Interviewer: The target is a YCII-related domain-containing protein, with this sequence: MTTQASAAPSFHVLQYKYVPDILEKRTPFREAHLSKAGEKAAQGRIVLGGALAEPVDSALFVWKNSTTEEIEEFVKADPYILNGLVTDWSIRPYMVMIGQ

The starting nanobody, numbered sequentially along its chain, is: QVQLQESGGGLVQAGGSLRLSCAASGSTSSIFEMGWYRQAPGKEREFVAAITTNGIKLYADSVKGRFTISRDNAKNTVYLQMNSLKPEDTAVYYCAVESFGRRASLYWGQGTQVTVSS

Structure prediction before any mutation:
């Protein structure tokens, strides 16, 4: 049996910076936000996602085999973004050495 | 689905304490966060406290230092210890449970009244 080598998986980190009162403000949008992230997780596109705590001021999503443009589409449709809960965001390539 | 059973509300004087409990049953394996919200008459429901399955505790600024959230993993039960209660804490307190999978779901308890008299 002979197989052709496939390209190594690519990764990107999406980071959000939240408004200071995120825990209060997110309530009406949280279910929709988590459902959108859950859909991407089910597709294998988000492989790790969550918020930093102590304090809760940012989120980090590790994306697999996704272009910057696809991740930007997720960002632009995110209820947290649309409702002003995210003050800044960035997408950067991520060189994964451990945990893939 | 998830079923929630709340208890522990009541009437207490300012400065007093109450302990709320909420037990989750049913499809609990996908729960990642359990917590409490409250709603006073004429106001929107607001976040109070939450605890994640790995033990991270989150508090609204208005309750930090006075309220303590905890969880009994074996019983899928979350507790809210409310100390130094103020009349402003008067509200219906709702247990909330978040599950995560292909879709996120937010489940609510029936609510329990907490009344703090001056």
């Amino acid at each position: 049996m002979t197989t052709q080598a496939s390209a190594a998986p690519s990764f990107h980190v999406l980071q959000y910076k939240y408004v200071p009162d995120i825990l209060e403000k997110r309530t009406p949008f949280r279910e929709a936000h988590l459902s959108k992230a859950g859909e991407k997780a089910a597709q294998g596109r988000i492989v790790l996602g969550g918020a930093l705590a102590e304090p809760v001021d940012s989120a980090l999503f590790v994306w697999k085999n996704s272009t910057t443009e696809e991740i930007e589409e997720f960002v632009k449709a995110d209820p947290y973004i649309l409702n002003g809960l995210v003050t800044d965001w960035s997408i950067r390539p991520y060189m994964v050495m451990i945990g893939q | 689905q998830v079923q929630l059973q709340e208890s522990g509300g009541g009437l207490v004087q300012a400065g007093g304490s109450l302990r709320l409990s909420c037990a989750a049953s049913g499809s609990t394996s996908s729960i990642f966060e359990m917590g409490w919200y409250r709603q006073a008459p004429g106001k929107e429901r607001e976040f109070v406290a939450a605890i994640t399955t790995n033990g991270i505790k989150l508090y609204a600024d208005s309750v930090k230092g006075r309220f303590t959230i905890s969880r009994d993993n074996a019983k899928n039960t979350v507790y809210l210890q409310m100390n130094s209660l103020k009349p402003e804490d008067t509200a219906v307190y709702y247990c909330a449970v978040e599950s995560f999978g292909r879709r996120a779901s937010l489940y609510w308890g029936q609510g329990t009244q907490v009344t703090v008299s001056s």

Designer: All structures and binding outcomes here are computed predictions, and none has been measured.

Interviewer: The first mutant is F100D, in the binder's CDR3, where the phenylalanine rests on target L34 and G38. What happens?

Designer: It is expected to hurt badly, and no reliable pose emerges. Burying a charged aspartate against that nonpolar patch of helix is probably costly. The starting design remains the baseline.

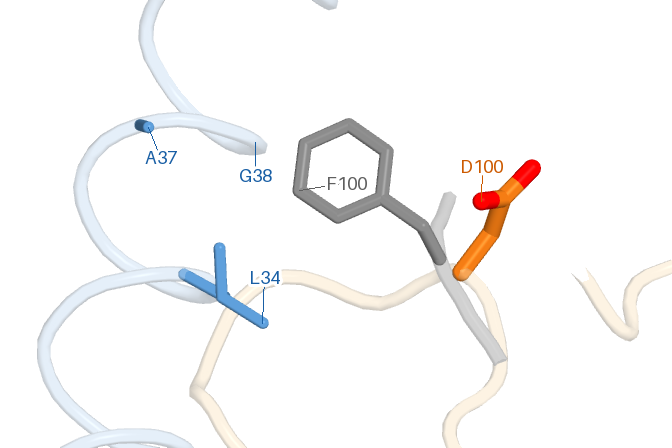
F100D overlaid on the baseline pose near target L34, A37 and G38, with old side chains gray, new ones orange and target residues blue. Each close-up shows one of several predicted models, with close polar atoms joined by dashes; the discussion ignores those that don't recur across predictions.

Interviewer: What about I56M in CDR2? The isoleucine only grazes target A53.

Designer: A large loss is predicted, with no convincing placement of the binder. So light a contact doesn't explain that, though the branched isoleucine may support the loop better than flexible methionine.

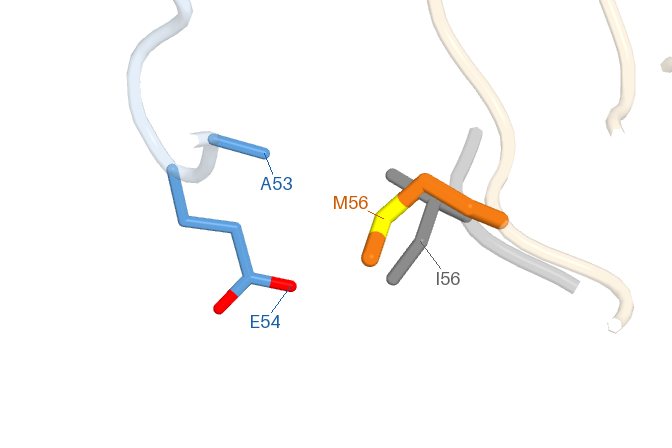
I56M beside target A53 and E54.

Interviewer: Take L58R with A104H. In CDR2, L58 lies against target L23. In CDR3, A104 touches target L34 and makes a backbone hydrogen bond to S35.

Designer: The pair is expected to hurt severely, leaving the pose uncertain. Both put larger, polar groups against leucines, so either could be responsible.

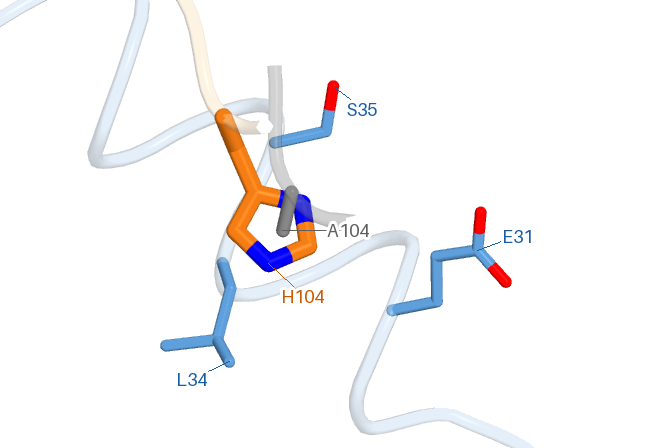
A104H with target E31, L34 and S35.

Interviewer: And F32Y with L106Y? F32, in CDR1, sits on target L34, while L106, in CDR3, sits on target E31.

Designer: Again the prediction is far worse, without a trustworthy pose. The added hydroxyl at 32 or the bulky ring at 106 may fit poorly, but their effects can't be separated.

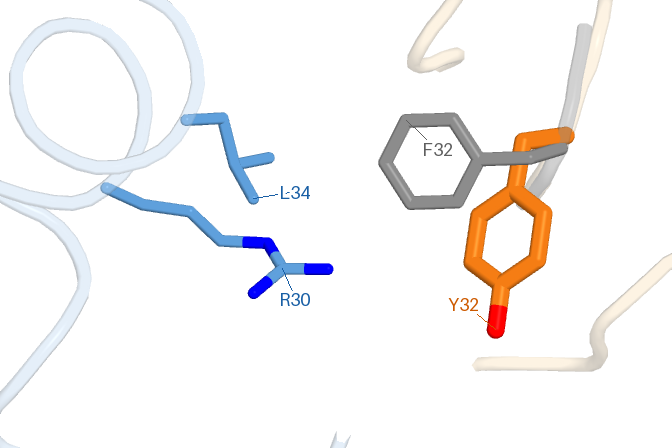
F32Y overlaid on the baseline pose near target R30 and L34.

Interviewer: How does S105K fare? That CDR3 serine just brushes target E31.

Designer: This change is expected to help, and it joins the baseline. The lysine also only brushes E31, so contacts don't account for the gain. A positive charge near the glutamate may provide attraction without a salt bridge.

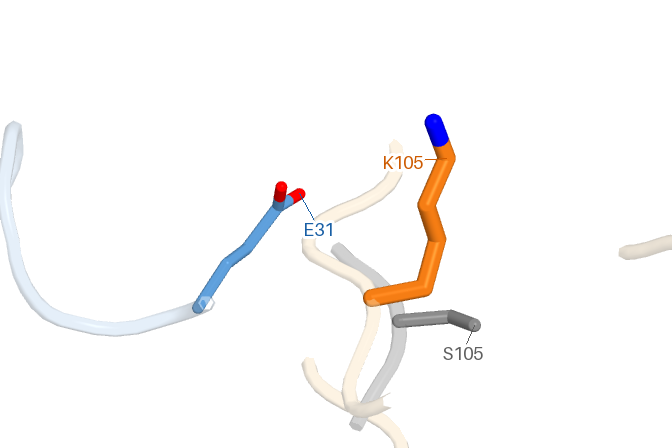
S105K near target E31.

Interviewer: Now consider L58E, F100T and R102N together. L58 contacts target L23, F100 covers L34 and G38, and R102, in CDR3, leans on target A42.

Designer: They are expected to hurt, so the baseline stands. The pose shifts, with E58 against target L23 and V56, N102 still on A42, and T100 lacking a steady partner. Framework Y37 gains a hydrogen bond to target R30, but binder E33 loses a salt bridge to target R26, and both F32 and A104 leave target L34. Uncovering that leucine is a plausible cost.

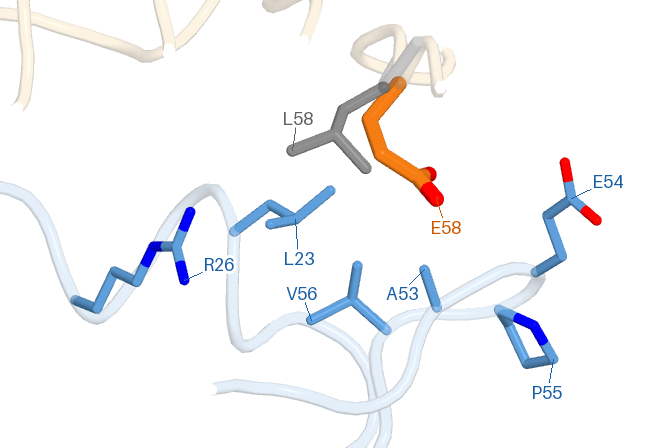
L58E among target L23, R26, A53, E54, P55 and V56.

Interviewer: What of Y59L with L106V? Y59, in CDR2, hardly reaches target L23. L106 lies on target E31 and hydrogen-bonds to it through the backbone.

Designer: They are expected to make little difference, and neither is kept. L59 has no lasting contact, while V106 preserves both interactions and also touches target R30. Binder F32 picks up R30 too, and A104 settles against target S35. These extra contacts bring no predicted benefit overall.

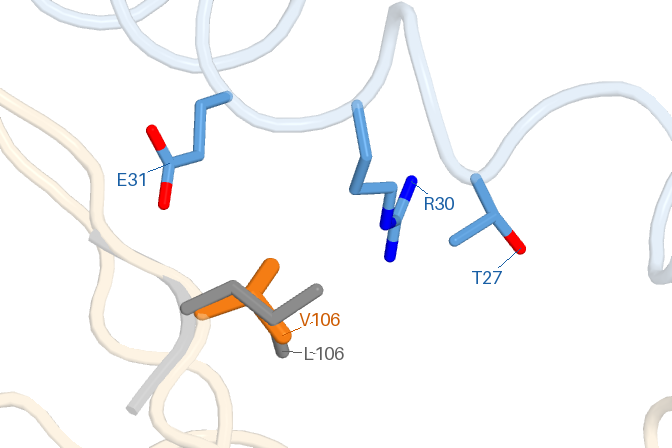
L106V with target T27, R30 and E31.

Interviewer: Suppose R102G accompanies L106T, replacing the arginine on target A42 and that same leucine on target E31.

Designer: That is expected to help, and both enter the baseline. Yet G102 has no steady contact, T106 only skims E31, and binder E33 loses its bridge to target R26. The contacts don't explain the improvement. Glycine might let the loop bend more comfortably, or threonine might suit its charged surroundings.

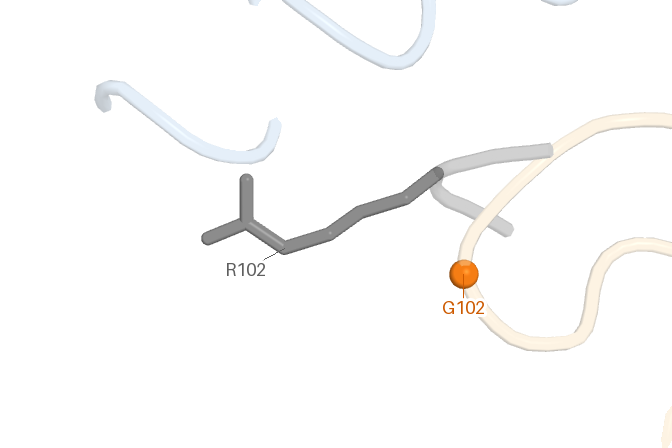
R102G with the earlier binder overlaid on the new pose, and no target residue near enough to draw.

Interviewer: Another mutant combines E33N, Y59H and F100L. E33, in CDR1, forms a salt bridge with target R30, Y59 grazes L23, and F100 rests on L34 and G38.

Designer: It is expected to hurt greatly, and no dependable pose is found. Neutral asparagine cannot make that salt bridge, which is a likely cost, although the other changes may contribute.

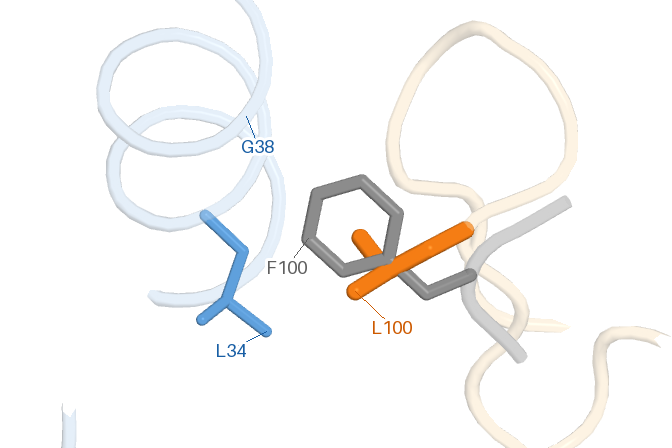
F100L beside target L34 and G38.

Interviewer: What does G101S do? This CDR3 glycine makes no consistent contact with the target.

Designer: It is expected to be about neutral, and the baseline stays. Serine finds no partner either, so the loop seems to tolerate a small side chain here.

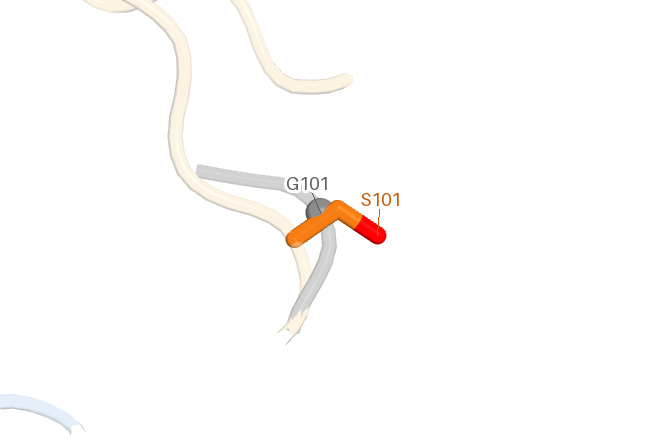
G101S, with no target residue near enough to draw.

Interviewer: And K105Y, replacing the lysine that lightly touches target E31?

Designer: That one is expected to hurt, so lysine stays. Tyrosine touches E31 just as lightly. Since lysine outperforms both neutral alternatives, serine and tyrosine, its charge is the likely advantage.

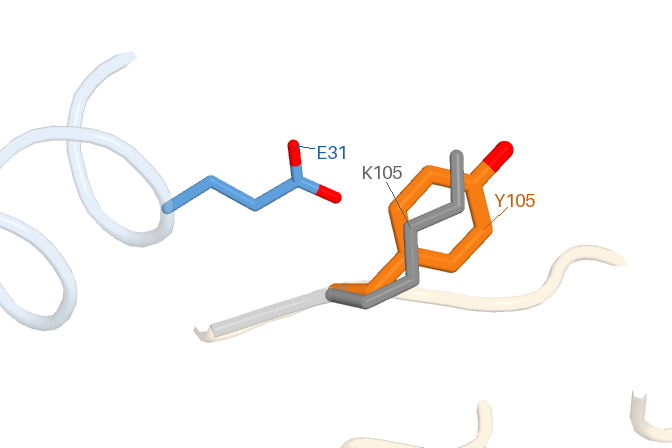
K105Y near target E31.

Interviewer: How about R103Q, where the CDR3 arginine grazes target S35?

Designer: Little change is expected, and it isn't adopted. Glutamine has no steady contact, suggesting that neither the arginine's charge nor its touch on S35 adds much.

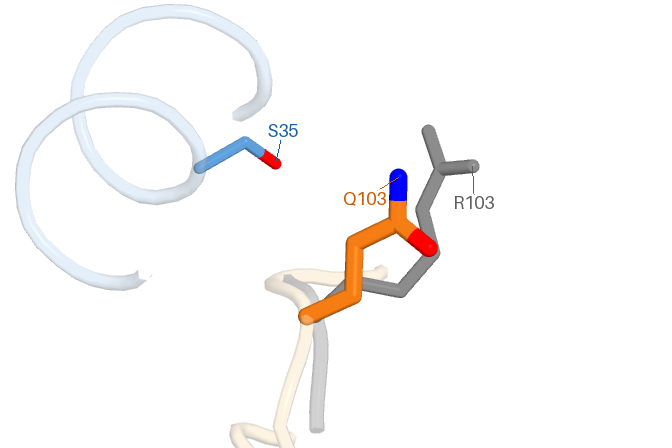
R103Q near target S35.

Interviewer: Then take G101S, R103G and A104L. G101 has no regular partner, R103 brushes target S35, and A104 sits on target L34.

Designer: Together they are expected to help, and all three join the baseline. S101 and G103 make no steady contacts, but L104 spans target L34, A37 and G38, while F100 comes off G38. Binder T106 now presses on target E31, framework W108 hydrogen-bonds to it, and framework D61 makes a backbone hydrogen bond to target E24. Leucine plausibly fills the nonpolar space beside the helix's small residues, though no mutant isolates its effect.

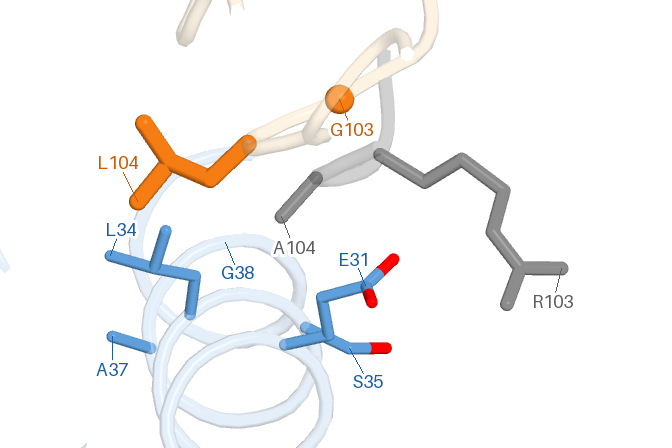
A104L and R103G with target E31, L34, S35, A37 and G38.

Interviewer: What about E33L with L104V? E33 pairs with target R30, and L104 covers L34, A37 and G38.

Designer: The expected damage is large. L33 scarcely meets R30, and V104 reaches only L34. Binder I56 also loses its packing on target A53, T106 its packing on E31, and W108 its hydrogen bond. The missing charge and the shorter reach could both matter.

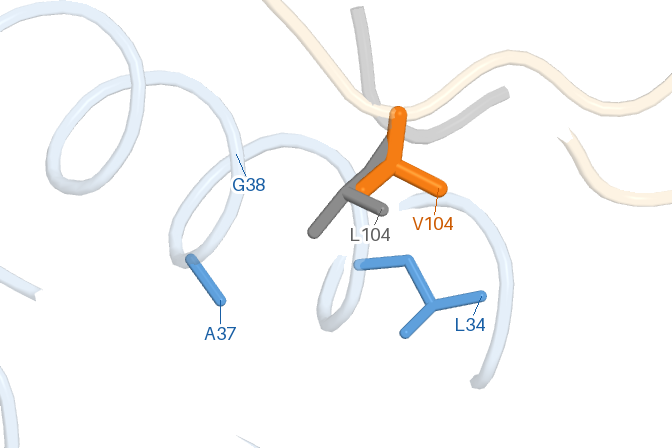
L104V against target L34, A37 and G38.

Interviewer: And E98Q with T106N? E98, in CDR3, also forms a salt bridge with target R30, and T106 rests on target E31.

Designer: These are expected to hurt substantially. Q98 keeps a hydrogen bond to R30, and N106 both touches and hydrogen-bonds to E31. However, W108 loses its hold on E31, and L104 leaves target G38. A neutral hydrogen bond may be a poor substitute for the charge pair, or asparagine may unsettle its neighbours.

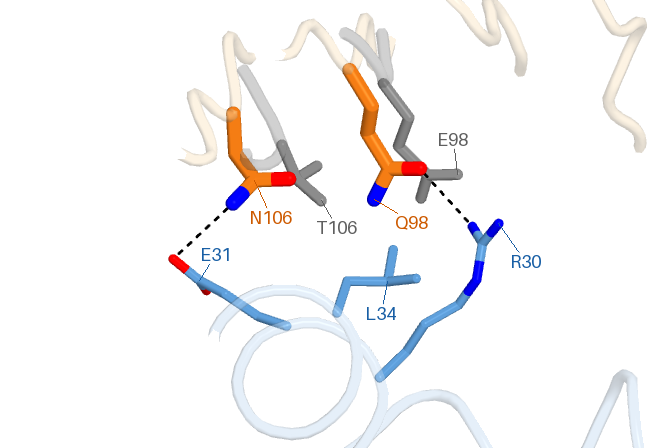
E98Q and T106N with target R30, E31 and L34.

Interviewer: Consider F32W, E33S and L104P. F32 now only skims target R30, E33 bridges to it, and L104 lies across L34, A37 and G38.

Designer: A steep decline is predicted. W32 still only skims R30, S33 has no steady contact, and P104 keeps L34 and G38 but misses A37. T106 and W108 both lose their grip on target E31. The missing salt bridge is again a suspect, and proline may also distort the loop.

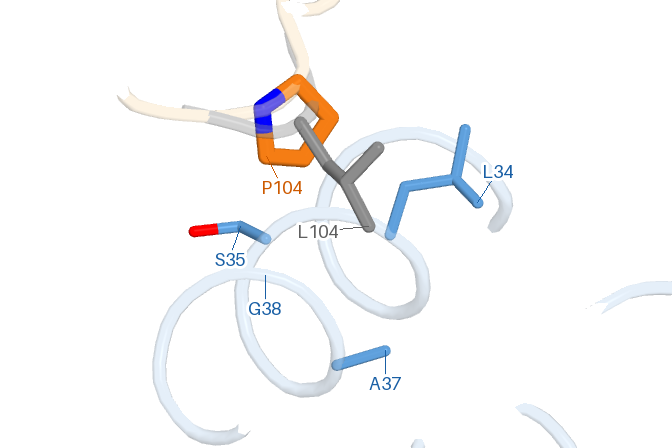
L104P with target L34, S35, A37 and G38.

Interviewer: Which design comes out best overall?

Designer: The baseline carrying G101S, R102G, R103G, A104L, S105K and L106T, all in CDR3. It has a confidently modelled interface and is predicted to bind far better than the start. Its sequence is: QVQLQESGGGLVQAGGSLRLSCAASGSTSSIFEMGWYRQAPGKEREFVAAITTNGIKLYADSVKGRFTISRDNAKNTVYLQMNSLKPEDTAVYYCAVESFSGGLKTYWGQGTQVTVSS

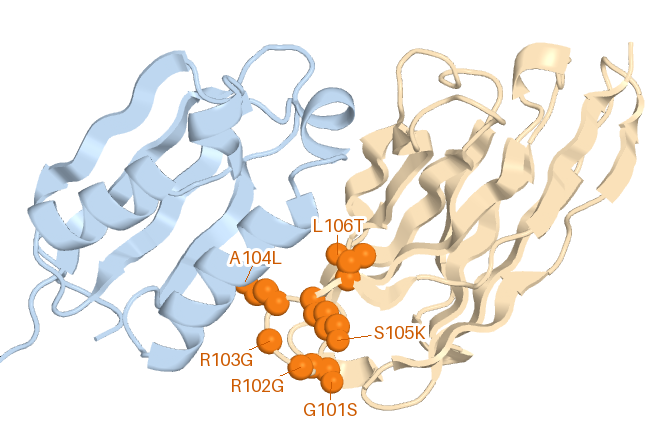
The final complex, with the target pale blue, the binder pale orange and side chains that differ from the start as orange spheres.

Interviewer: So what does this target want from a binder?

Designer: The predictions favor two acidic side chains, binder E33 and E98, paired with target R30. They also favor nonpolar cover: L104 over target L34, A37 and G38, F47 and L58 on target L23, I56 on target A53, and Y37 on target T27. Around target E31, they favor T106 for packing, W108 for packing and a hydrogen bond, and a positive K105 nearby. Binder D61 adds a backbone hydrogen bond to target E24, though their like charges sit close. Small residues serve at binder positions 101 to 103.

The predictions argue against aspartate at 100 and methionine at 56. Every mutant that removes either acid, shortens L104, or replaces F32, L58 or F100 also fares worse. Most of those carry several changes, so they are combinations to avoid, with each position's share uncertain.